Researcher: An aspartate on a helix of Cro, the DNA-binding regulatory protein of phage lambda, stands out at this site, beside a pair of strands and the turn joining them. Our binder is a nanobody, numbered sequentially along its chain.

The target sequence is: MEQRITLKDYAMRFGQTKTAKDLGVYQSAINKAIHAGRKIFLTINADGSVYAEEVKPFPSNKKTTA

The starting design is: QWQLVESGGGLVQAGGSLRLSCTASGFTGDDYSAAWYRQTAGNEREWVAFILVSGFSNYAKSVKGRFTISRDNAKNTVYLQMNSLKPEDTAVYYCATREPVPYGRRERHWGQGTPVTVSS

Backbone model:
């Protein structure tokens, strides 16, 4: 029943504006996340709620500060 | 404020079709996600289908290929087209919607239900 899809693929299929509405965020946040290459996955629950998870490296890379 | 009214239920013979409607009042002008559920005697409500603001939709395995959820935003109405009905589709069908909310609370509003009886 649940489906998992990347943010990029979802937005490519449905458009960033509608993607933002499904997630309850502004369209600019969707655009920035995709442009930055963030690895975000959407889980679509049976009740139609949409949750997003981001995969980040551990530990985080802190080798640049300026 | 939000009110959902289901309609379109009734008695139909197996193999027949029905189209259920779920009309929202008191909330207009915005897209919303919606879902259909059904409940048979002695059981918990079973999810049937949903449609997101984007139009992304999905179905329970038991109805996939036979039922289609759709929306008419101009009428604030969500439909469930039920084809090739089987006696096991007999249930009270409920719609539910959620207001689009950026960050914070989500709400799910329910209709009163519309009974569907599929005779063999």
């Amino acid at each position: 029943m649940e489906q998992r899809i990347t943010l990029k693929d979802y937005a490519m299929r449905f458009g960033q504006t509608k993607t933002a509405k499904d997630l309850g965020v502004y369209q600019s946040a969707i655009n920035k996340a995709i442009h930055a290459g963030r690895k975000i996955f959407l889980t679509i629950n049976a009740d139609g709620s949409v949750y997003a998870e981001e995969v980040k490296p551990f530990p985080s890379n802190k080798k640049t500060t300026a | 404020q939000w009110q959902l009214v289901e309609s379109g239920g009734g008695l139909v013979q197996a193999g027949g079709s029905l189209r259920l409607s779920c009309t929202a009042s008191g909330f207009t002008g915005d897209d919303y996600s919606a879902a259909w559920y059904r409940q048979t005697a002695g059981n918990e409500r079973e999810w049937v289908a949903f449609i997101l603001v984007s139009g992304f939709s999905n179905y329970a395995k038991s109805v996939k290929g036979r039922f289609t959820i759709s929306r008419d935003n101009a009428k604030n109405t969500v439909y469930l087209q039920m084809n090739s009905l089987k006696p096991e589709d007999t249930a009270v069908y409920y719609c539910a919607t959620r207001e689009p909310v950026p960050y914070g609370r989500r709400e799910r509003h329910w209709g009163q239900g519309t009974p569907v009886t599929v005779s063999s």

How do they meet?

Modeller: Every structure and outcome here is computed, with no binding measured. That aspartate, target Asp22, hydrogen-bonds with Val53 and Ser54 of the binder's CDR2. Binder Phe50, Leu52 and Phe56 cover target Ile44, while framework Trp47 meets target Ala46. From CDR3, Arg98 and Arg108 reach the backbone of target Asp47.

Researcher: Is it true that V101G+Y103P would leave binding unaffected?

Modeller: No, predicted binding rises, and this becomes the running best. In CDR3, Val101 only grazes target Gly24, whereas Gly101 forms backbone hydrogen bonds with target Asp22 and Val50. Having no side chain probably lets it approach closely. Binder Tyr103 bonds to the backbone of target Gly24 and rests on Val25, while Pro103 lies against target Ser49 and Tyr51 instead. This step alone cannot divide the credit between the mutations.

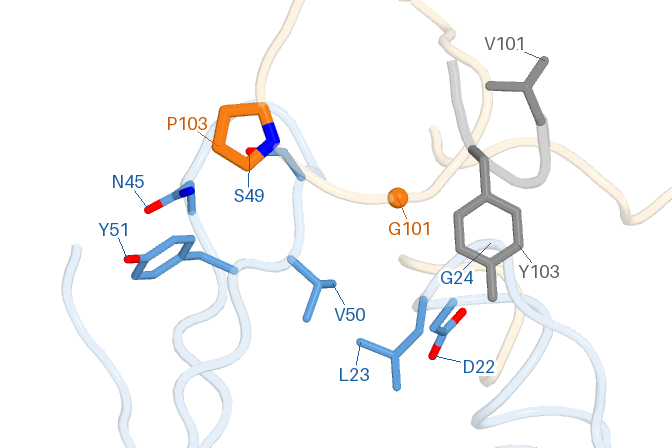
V101G+Y103P, with old side chains in gray, new in orange, and target residues including Asp22, Ser49, Val50 and Tyr51 in blue. The close-ups each come from a single predicted structure, whose polar contacts are dashed; the text goes by what most predictions agree on, which may be fewer bonds.

Researcher: What does E99R do to affinity?

Modeller: It raises predicted affinity and is carried forward. Neither side chain at this CDR3 position touches the target steadily, so contacts don't explain the gain. Reversing the charge might suit a site containing Asp22 and Asp47, but that is inference.

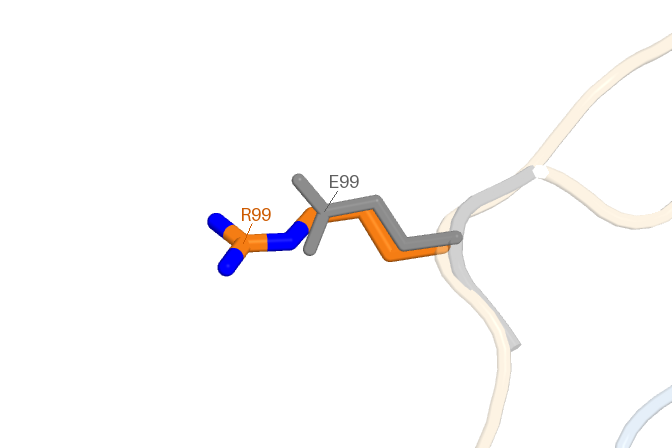
E99R, with no target residue near enough to draw.

Researcher: Is N58R likely to make the binder stickier?

Modeller: No, modelled binding is about unchanged, so Asn58 stays. At this CDR2 position, arginine reaches the backbone of target Ile44, where asparagine has no steady partner. An added hydrogen bond need not improve a design.

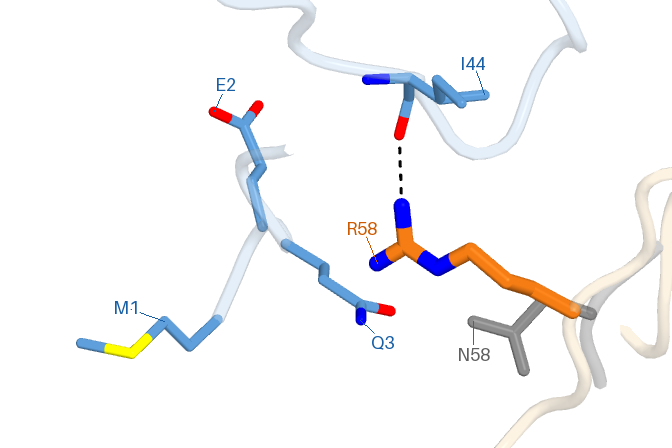
N58R near target Met1, Glu2, Gln3 and Ile44.

Researcher: Does V53I gain or lose affinity compared with the running best?

Modeller: Neither, in the prediction, and Val53 remains. Both residues lean on target Lys21 and bond to Asp22 through their own backbone, so the extra carbon seems to offer little.

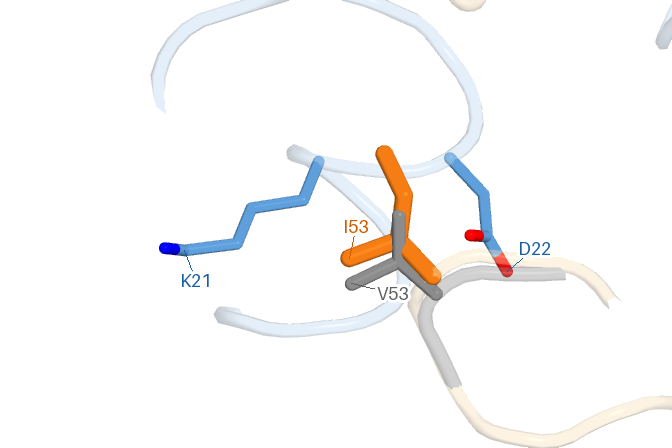
V53I beside target Lys21 and Asp22.

Researcher: After F50L, does the binder attach better than before?

Modeller: Yes, it is predicted to attach better, and Leu50 joins the running best. In CDR2, Phe50 touches target Ile44, Ala46 and Gly48, while leucine keeps only Gly48. The lost contacts don't explain a gain, though a smaller side chain may let the binder settle more comfortably against the turn.

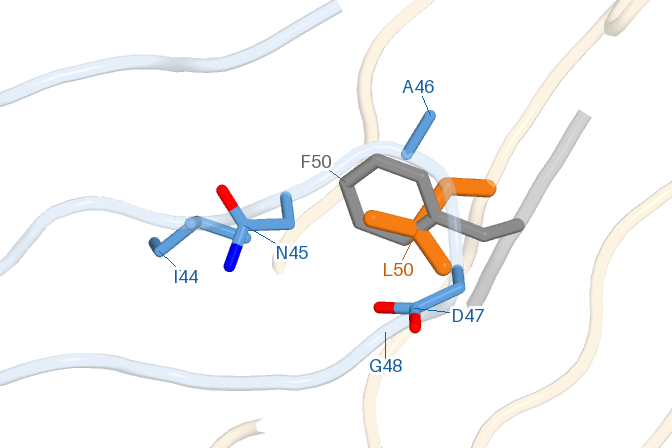
F50L against the target stretch from Ile44 to Gly48.

Researcher: Would L50V+F56W leave binding unaffected?

Modeller: No, predicted binding drops sharply, and the pair is discarded. Binder Val50 only skims the turn where Leu50 rests on target Gly48. Binder Trp56 adds a hydrogen bond to target Gln3 and keeps Ile44, but loses the contacts Phe56 now makes with target Tyr10 and Phe14. Binder Trp47 also loses its bond to target Ala46. Poorer hydrophobic packing is a plausible cause, but either mutation could be responsible.

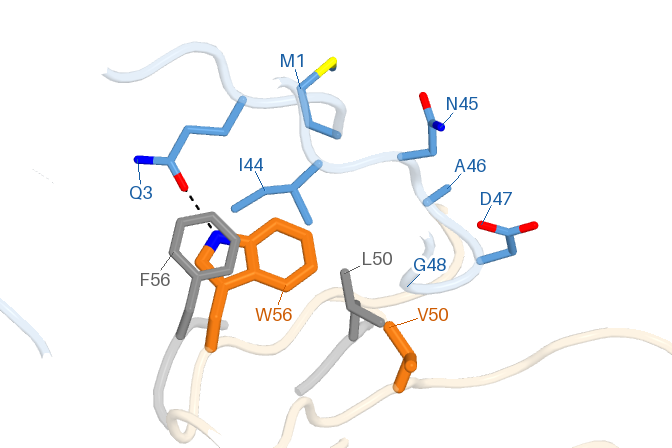
L50V+F56W with target Met1, Gln3 and Ile44 through Gly48.

Researcher: What does P103R do to affinity?

Modeller: It lowers computed affinity greatly, so Pro103 stays. Proline sits on target Ser49 and Tyr51, while arginine finds no lasting contact. Binder Gly101 also loses its backbone bonds to target Asp22 and Val50, suggesting that the long, flexible replacement unsettles the neighbouring loop.

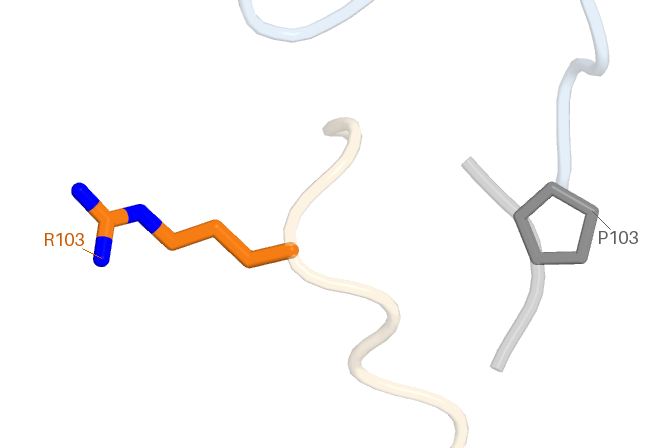
P103R, with no target residue close enough to show.

Researcher: Is P103Y likely to make the binder stickier?

Modeller: No, it is expected to be far less sticky and is not kept. Restoring tyrosine preserves contact with target Tyr51 and adds a bond to the Ala52 backbone, but gives up Ser49. Binder Asp31 also loses its salt bridge to target Lys21. This reversal shows that proline itself matters in the running best.

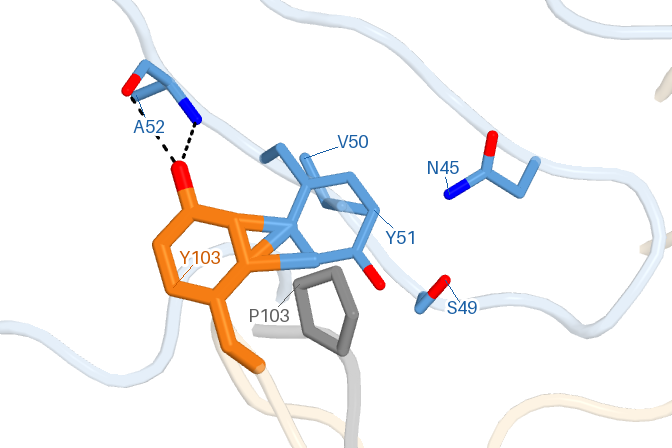
P103Y near target Asn45 and Ser49 through Ala52.

Researcher: Explain whether P103I gains or loses affinity against the running best.

Modeller: It loses a great deal of predicted affinity and is dropped. Isoleucine holds neither target Ser49 nor Tyr51, and binder Phe56 parts from target Gln3 and Tyr10. Charged, aromatic and aliphatic replacements all fare badly, so I infer that proline's backbone-locking ring shapes the loop to fit this strand.

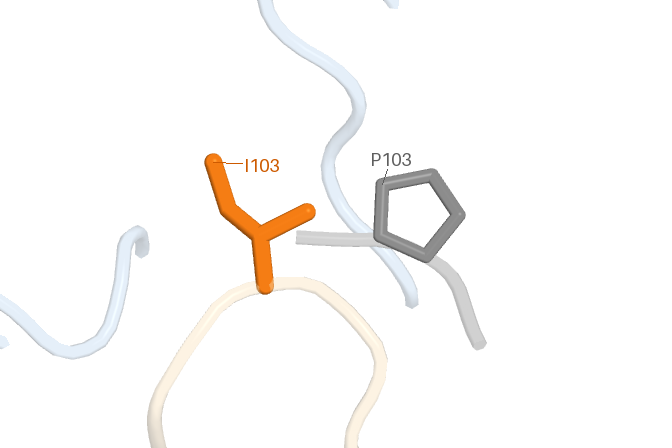
P103I, with no target residue within drawing range.

Researcher: Does the binder attach better after G101W?

Modeller: No, it attaches much less well in the model, so Gly101 stays. Tryptophan rests on target Gly24 but lacks glycine's backbone bonds to Asp22 and Val50. Binder Pro100 also comes away from target Asp22. The bulky ring probably holds the loop too far out for the backbones to pair.

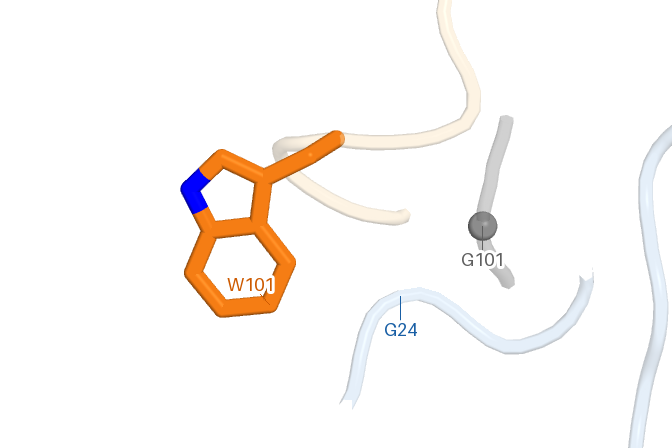
G101W beside target Gly24.

Researcher: Is it true that L52N would leave binding unaffected?

Modeller: No, predicted binding slips slightly, and Leu52 is retained. In CDR2, leucine touches target Asp22, Ile44 and Gly48. Asparagine loses Ile44 and adds a hydrogen bond to the Gly48 backbone, which apparently doesn't quite repay the lost hydrophobic contact.

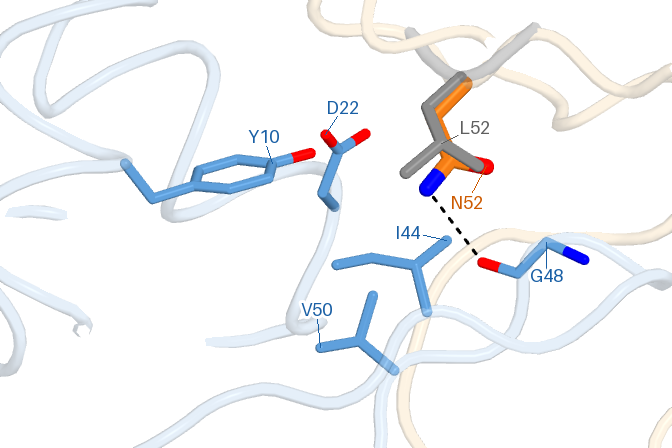
L52N among target Tyr10, Asp22, Ile44, Gly48 and Val50.

Researcher: What does N58S do to affinity?

Modeller: Nothing meaningful: computed affinity holds steady, and the running best stands. By now binder Asn58 hydrogen-bonds to target Gln3, while the shorter serine has no steady partner. That bond appears dispensable, consistent with the earlier tolerance for arginine.

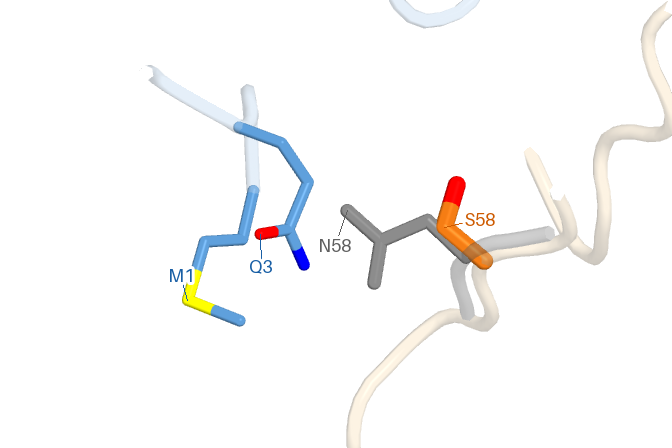
N58S near target Met1 and Gln3.

Researcher: Is S33Y+V53H likely to make the binder stickier?

Modeller: No, it is predicted to be much less sticky, and neither mutation is kept. Beforehand, Ser33 in CDR1 just brushes target Asp47 and Gly48, and binder Val53 rests on target Lys21. Afterwards the binder cannot be placed reliably, so there are no new contacts to interpret. Crowding by either larger side chain is only a guess.

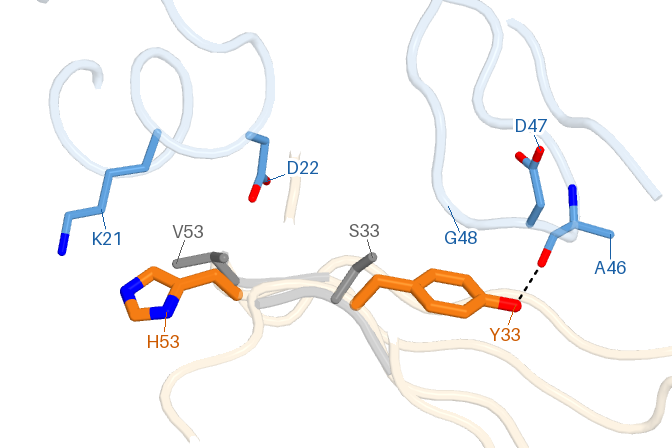
S33Y+V53H with target Lys21, Asp22, Ala46, Asp47 and Gly48.

Researcher: Does G55A gain or lose affinity compared with the running best?

Modeller: Neither; predicted affinity is conserved, and Gly55 stays. Glycine and alanine at this CDR2 position both make only glancing contact with target Phe14, so the methyl group seems to have little to do.

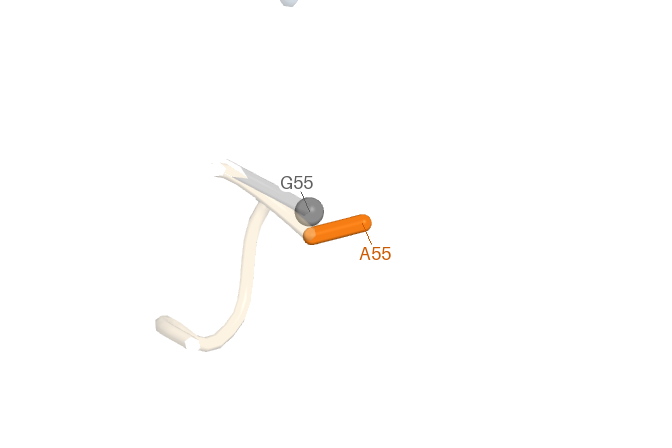
G55A, with no target residue near enough to appear.

Researcher: Which design is best overall?

Modeller: The one carrying F50L+E99R+V101G+Y103P. It is predicted to bind far better than the start, with moderate confidence in its interface.

Its sequence is: QWQLVESGGGLVQAGGSLRLSCTASGFTGDDYSAAWYRQTAGNEREWVALILVSGFSNYAKSVKGRFTISRDNAKNTVYLQMNSLKPEDTAVYYCATRRPGPPGRRERHWGQGTPVTVSS

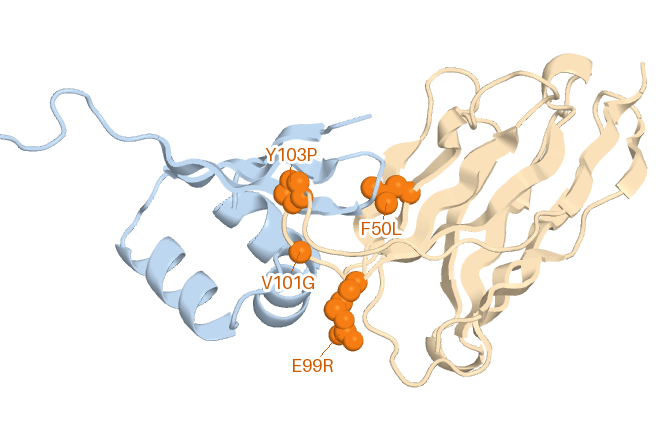
The whole final complex, with the target pale blue, the binder pale orange and side chains that differ from the start as orange spheres.

Researcher: What does this target want from a binder?

Modeller: The predictions favor a close-fitting CDR3, with Gly101 pairing with the backbones of target Asp22 and Val50, and Pro103 lying on target Ser49 and Tyr51. They prefer arginine to glutamate at binder position 99, despite the lack of steady contact.

In CDR2, they favor leucine at 50 against target Gly48 and, mildly, hydrophobic Leu52 against target Ile44. Binder Phe56 covers target Tyr10, Phe14 and Ile44, small polar Ser54 bonds to target Tyr10 and Asp22, and binder Asp31 pairs with target Lys21, though no step tests these individually. Binder positions 55 and 58 tolerate the substitutions tried, and 53 accepts isoleucine.

The predictions argue against bulk at 101, replacing Pro103, and the pairs L50V+F56W and S33Y+V53H. Extra side-chain hydrogen bonds appear to matter less here than backbone fit and well-sized hydrophobic residues.